Substitutions in a nanobody against an Actinomycetes iron chaperone

The target was an iron chaperone from Actinomycetes: MAQPASVEEYLAALPEDVQPVVREVRRRIAEALPTSTEKISYAIPTVLLDGRPLISYGAWKSHLGLYPVPVTVGDLEQELVPYRSTKDTLRFRYRDTIPVDLIIRVVAARAASGRDSATT

The starting nanobody, numbered sequentially along its chain, was: DVQLVESGGGLVQAGGSLGLSCAASGTLSILSEVGWYRQAPGKQREMVATSLNMRFIDYADSAKGRFTISRDNAKNTVYLQMNSLKPEDTAVYYCNYIKLSPVEDDADYWGQGTQVTVSS

All structures and effects on binding described here were computed rather than measured.

1. The first variant changed L to R at position 100 in CDR3 of the starting nanobody, which served as the reference. The leucine rested against target W60. The substitution was predicted to be deleterious. Arginine still reached W60, but it lay near target R91, and repulsion between the positive charges may have contributed. Elsewhere, binder L31 met target A43, while binder T50 lost contact with target T86.

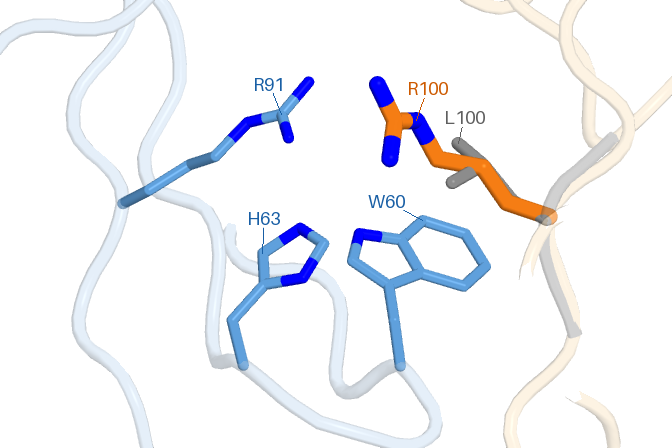
L to R at position 100, with the old side chain in gray, the new one in orange and target W60, H63 and R91 in blue. These views use one predicted model apiece and draw its polar contacts as dashes; only those that persist from model to model count as bonds in the text.

2. S to R at position 101 replaced a CDR3 serine whose backbone was hydrogen-bonded to the backbone of target K61. This variant ranked worse than the reference. The nanobody adopted a different pose, in which the arginine only grazed target D88 and the backbone bond was gone. The loop may have needed serine to hold its original position.

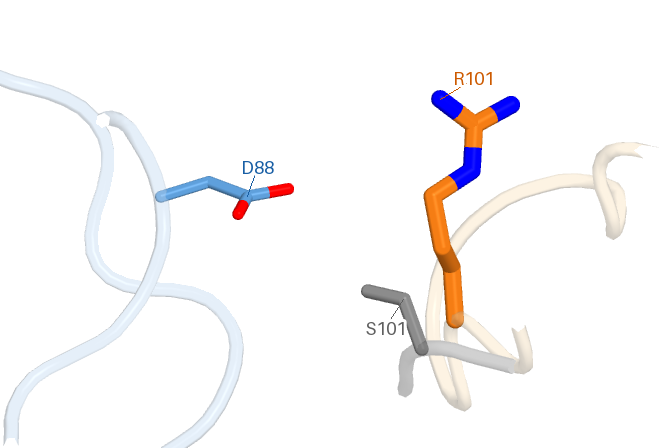
S to R at position 101 beside target D88, with the old binder laid onto the new pose.

3. P to D at position 102 altered a CDR3 proline that lightly brushed target L14, P15, A59, W60 and K61. The change was predicted to be neutral, and the reference was kept. Aspartate found no stable partner, and the nanobody sat differently on the target, so the tie did not show that aspartate suited the original arrangement.

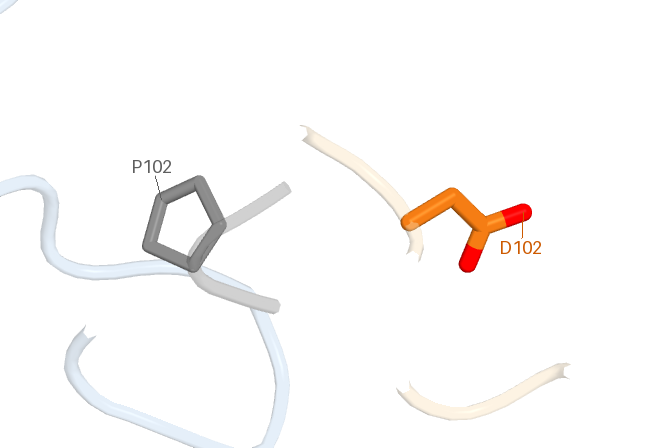
P to D at position 102, with the old binder laid onto the new pose and no target residue near enough to draw.

4. In CDR2, T to I at position 50 replaced a threonine lying against target T86. The variant underperformed in silico. It could not be placed reliably on the target, leaving no new contacts to interpret. Isoleucine is also branched but is larger and has no hydroxyl, so either bulk or lost polarity could have been responsible.

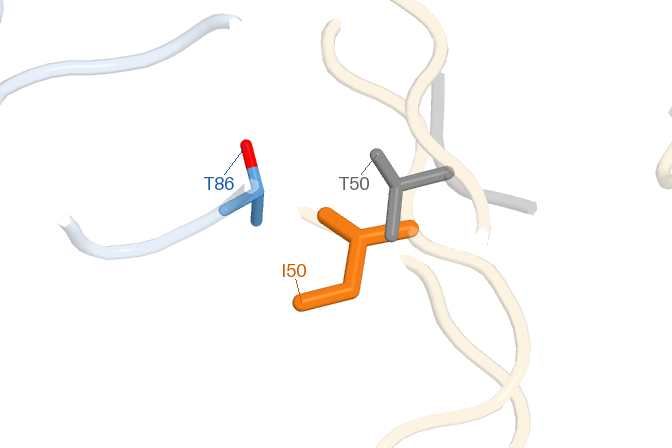
T to I at position 50, shown with target T86.

5. R to K at position 55 exchanged one positive CDR2 side chain for another where the arginine leaned on target Y42. The variant came out about level with the reference in the prediction and was not carried forward. Lysine kept the Y42 contact, which suggested that arginine's guanidinium group was dispensable in this design.

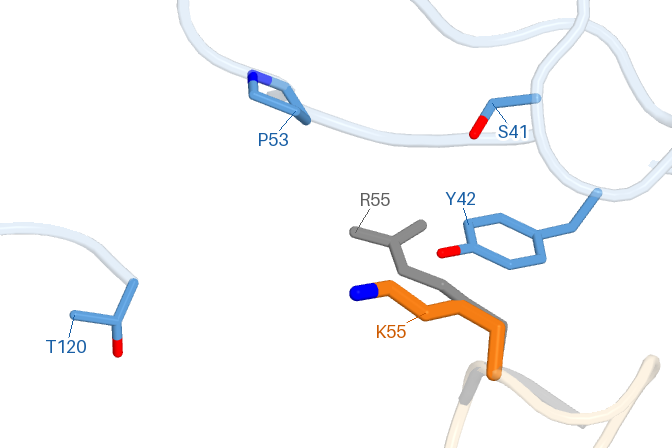
R to K at position 55, among target S41, Y42, P53 and T120.

6. S to A at position 101 removed the hydroxyl from the serine that paired, backbone to backbone, with target K61. This was predicted to be strongly deleterious, and no dependable pose emerged. The contacts did not explain the loss, since alanine can make the same backbone bond. One possibility was that the hydroxyl helped shape CDR3.

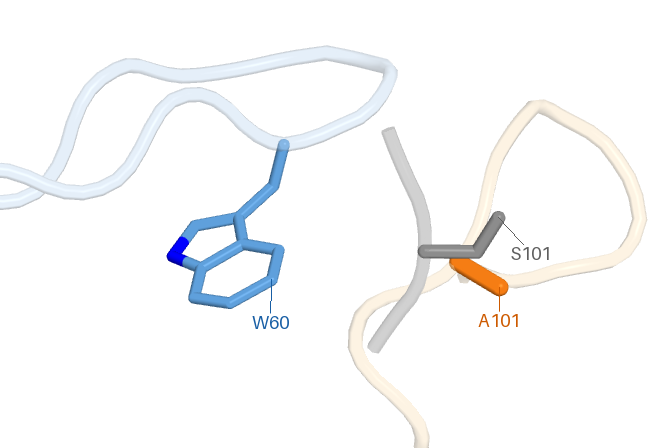
S to A at position 101 near target W60, with the variant laid onto the reference pose.

7. L to H at position 52 put an imidazole in place of the CDR2 leucine that touched target Y67. The variant came out behind in the prediction. Histidine contacted target Y67 and T89, but the pose shifted. Binder N53 lost its hydrogen bond to the target Y42 backbone, and binder T50 and F56 parted from target T86 and S56, respectively. New contacts from binder L31 to target Y42 and I44, and from binder F56 to target P68, apparently did not compensate. A nonpolar side chain probably suited the Y67 ring better.

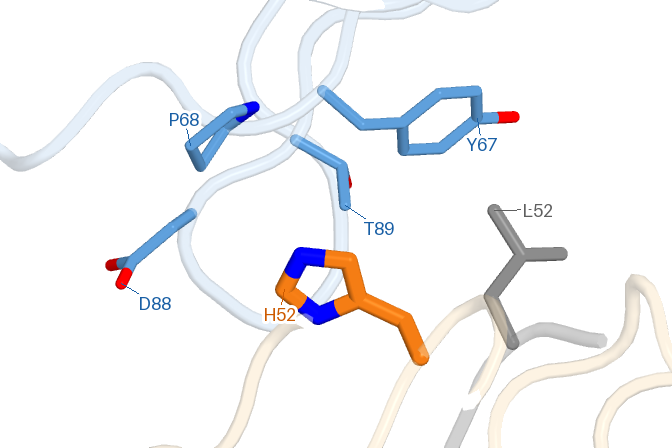
L to H at position 52, with target Y67, P68, D88 and T89.

8. F to T at position 56 replaced a CDR2 phenylalanine nestled against target I44, S56 and Y67. The variant ranked far worse, and its placement on the target was uncertain. A short, polar threonine presumably could not cover the largely nonpolar surface that the aromatic ring had spanned.

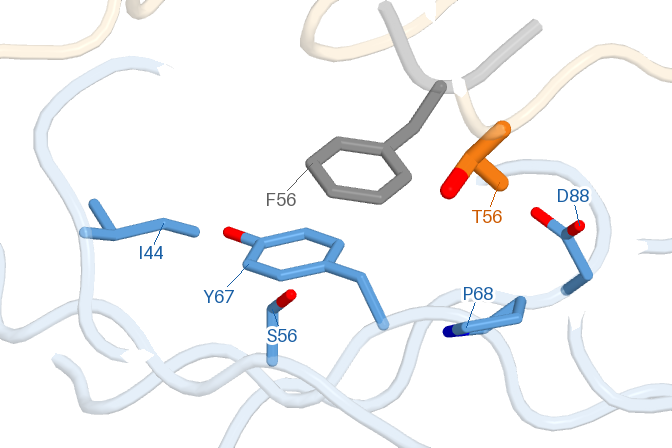
F to T at position 56, with target I44, S56, Y67, P68 and D88.

9. R to S at position 55 took both length and charge from the residue lying against target Y42. The effect was predicted to be neutral, so arginine stayed in the reference. Serine still touched Y42, while binder F56 gained a contact with target P68 and binder V103 lost its contact with target P15. Together with the lysine result, this implied that the position needed neither a long side chain nor a positive one in the starting design.

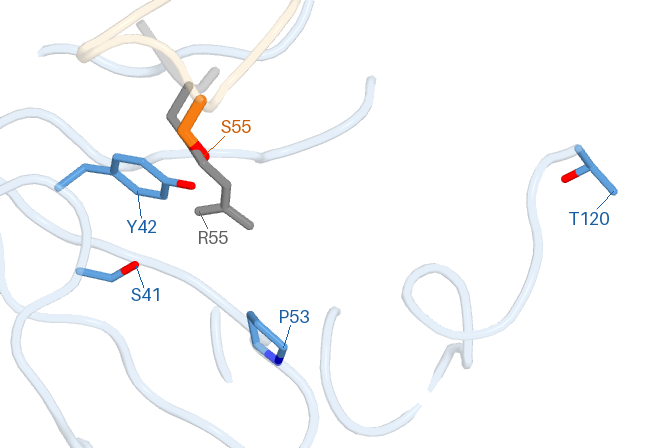
R to S at position 55, with target S41, Y42, P53 and T120.

10. P to K at position 102 replaced the proline that skimmed target L14, P15, A59, W60 and K61. This variant underperformed the reference in silico. Lysine made only glancing contacts with target Y10, L14, A59, W60 and K61. Binder L31, R55 and F56 picked up target A43, P53 and P68, respectively, and binder V103 lost target P15. These changes offered no clear cause, although giving up proline's rigidity without finding a firm partner may have hurt in this pose.

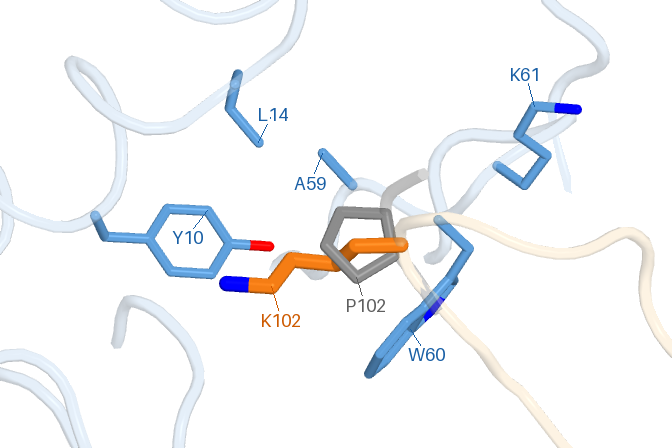
P to K at position 102, near target Y10, L14, A59, W60 and K61.

11. L to K at position 52 introduced a charge where leucine had met target Y67. The variant came out far behind in the prediction and had no trustworthy pose. Histidine and lysine had now both fallen short of leucine, consistent with a site that favored a hydrophobic group and made it costly to strip water from a charged one.

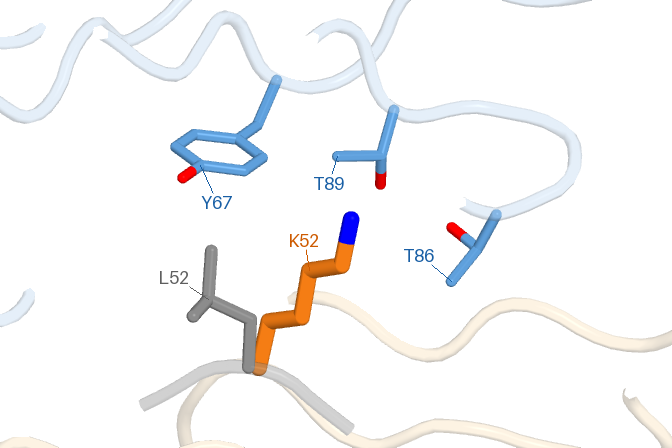
L to K at position 52 with target Y67, T86 and T89, the variant laid onto the reference pose.

12. D to S at position 58 changed a CDR2 aspartate that lay along target T86, K87 and D88. It hydrogen-bonded to T86 and to the backbone of K87 and D88, with its carboxylate close to that of D88. The variant outperformed the starting design in silico and became the new reference. Serine touched target D88 and hydrogen-bonded to it, and binder P102 gained a contact with target M1. Relieving the repulsion between acidic side chains was probably worth more than the hydrogen bonds given up.

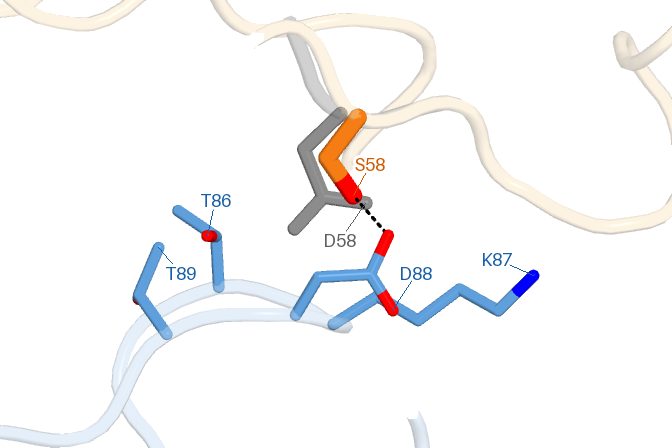
D to S at position 58, alongside target T86, K87, D88 and T89.

13. With S58 carried forward, L to I at position 100 swapped the leucine against target W60 for its isomer. The substitution was predicted to be strongly deleterious, and the nanobody could not be positioned with confidence. Size and hydrophobicity hardly changed, which pointed to shape. Branching closer to the backbone may have spoiled the fit against the tryptophan or altered the loop.

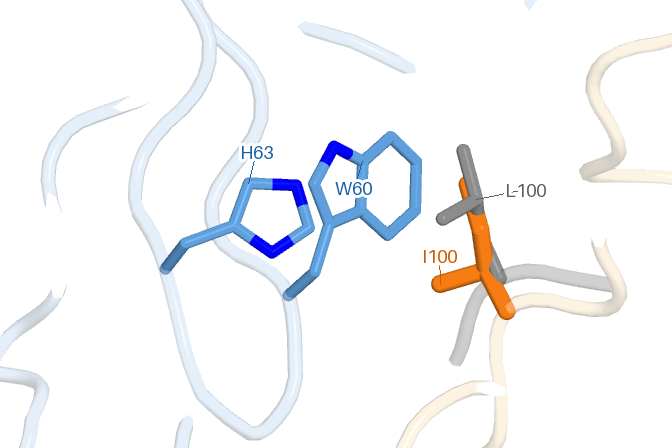
L to I at position 100 with target W60 and H63, the variant laid onto the reference pose.

14. S to A at position 101 was next made in the S58 design, where serine 101 still shared a backbone hydrogen bond with target K61. It ranked far worse than the reference and again gave no reliable pose. The same result in both backgrounds strengthened the inference that the serine side chain had a structural role not evident from its target contacts.

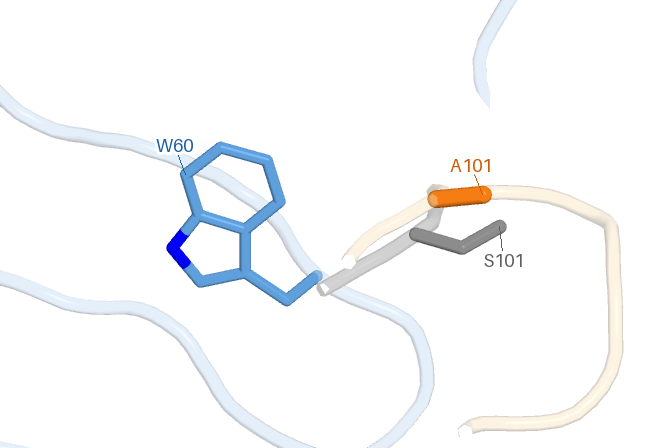
S to A at position 101, shown with target W60.

15. P to L at position 102 replaced the proline that now rested on target M1. The variant came out behind in the prediction. Leucine settled against target W60, and binder D105 traded its salt bridge with target K61 for a hydrogen bond to target S62. Binder R55 also gained a hydrogen bond to target S41, and binder D106 a salt bridge with target R91. The lost K61 bridge or a less constrained loop may have outweighed these additions.

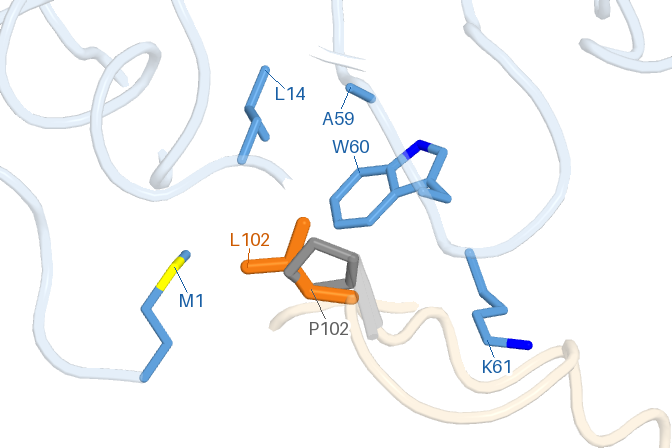
P to L at position 102, with target M1, L14, A59, W60 and K61.

16. N to L at position 53 replaced a CDR2 asparagine that hydrogen-bonded to the backbone of target Y42. The substitution was predicted to be strongly beneficial, and this variant, carrying both L53 and S58, became the reference. Leucine tucked against target I44 and W60. New hydrogen bonds also linked binder E33 to target T86, and binder R55 to target S41 and T46. Covering the hydrophobic patch was probably worth more than the asparagine's bond, though the adjustments elsewhere may have contributed.

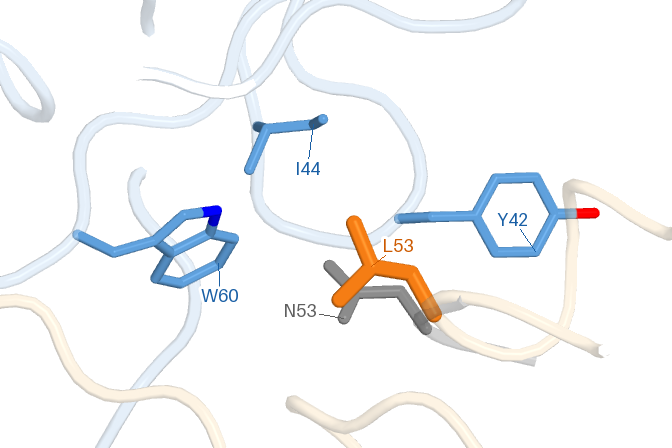
N to L at position 53, with target Y42, I44 and W60.

17. In that reference, L to H at position 100 put a polar ring where leucine touched target W60. The variant underperformed by a wide margin in silico. Histidine kept the W60 contact, and binder L53 and M54 gained contacts with target Y67 and Y42, respectively. However, binder T50 and S58 no longer pressed against target T86 and D88, and the salt bridge from binder D61 to target K87 disappeared. Arginine, isoleucine and histidine had all ranked below leucine, suggesting that its particular fit against W60 helped seat the rest of the nanobody.

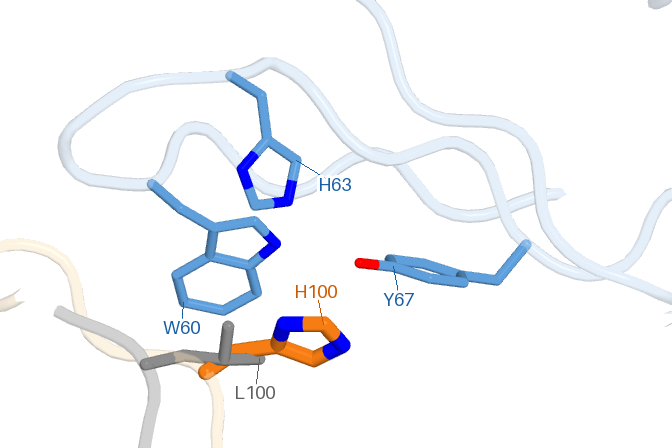
L to H at position 100, with target W60, H63 and Y67.

18. L to K at position 53 placed a charged side chain where leucine contacted target I44 and W60. The variant ranked far worse, and the reference was retained. No convincing pose was found, but the result fitted the idea that this patch favored a nonpolar partner over either polar asparagine or charged lysine.

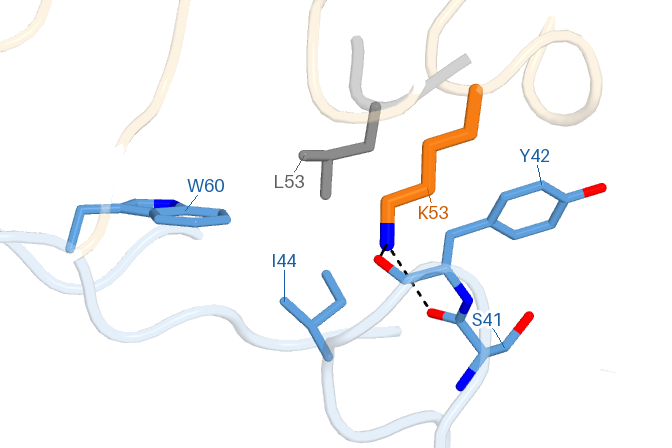
L to K at position 53, with target S41, Y42, I44 and W60.

The best design overall was variant 16, which combined D to S at position 58 with N to L at position 53. It ranked far better than the starting nanobody, and its interface was predicted with confidence.

Its sequence was: DVQLVESGGGLVQAGGSLGLSCAASGTLSILSEVGWYRQAPGKQREMVATSLLMRFISYADSAKGRFTISRDNAKNTVYLQMNSLKPEDTAVYYCNYIKLSPVEDDADYWGQGTQVTVSS

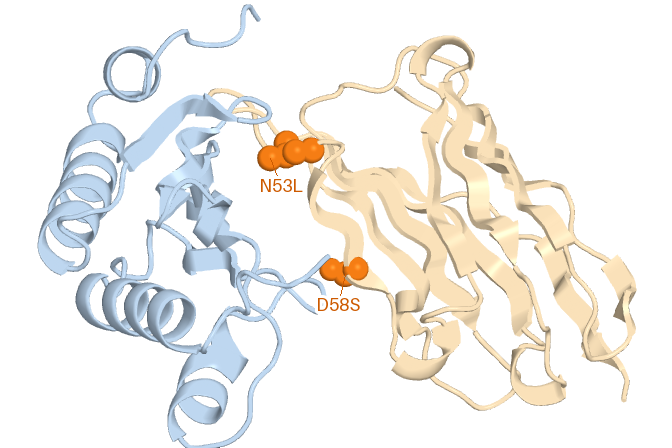
The whole final complex, with the target in pale blue, the binder in pale orange and the side chains that differ from the start as orange spheres.

The predictions favored a binder that covered target I44, W60 and Y67 with well-fitting hydrophobic side chains. In the final model, binder L53 met I44 and W60, binder L100 met W60, and binder L52 and F56 met Y67. Polar or charged residues were disfavored wherever they were tried at these positions, and at position 100 even isoleucine was a poor stand-in. In CDR3, the predictions also favored keeping S101, with its backbone bond to target K61. Nothing tried improved on proline at position 102, where lysine and leucine ranked worse and aspartate tied in a different pose.

Along the target loop from T86 to D88, small polar residues were preferred: threonine over isoleucine at binder position 50, and serine over aspartate at position 58. Binder D61, D105 and D106 formed modelled salt bridges with target K87, K61 and R91, respectively, although none was tested by substitution. Binder position 55 tolerated lysine and serine, but only the starting design was tested, before the arginine gained its hydrogen bonds. Overall, the predictions argued against placing an acid beside target D88, putting polar groups on the hydrophobic patch, or replacing binder L100 or S101, even with a close chemical relative.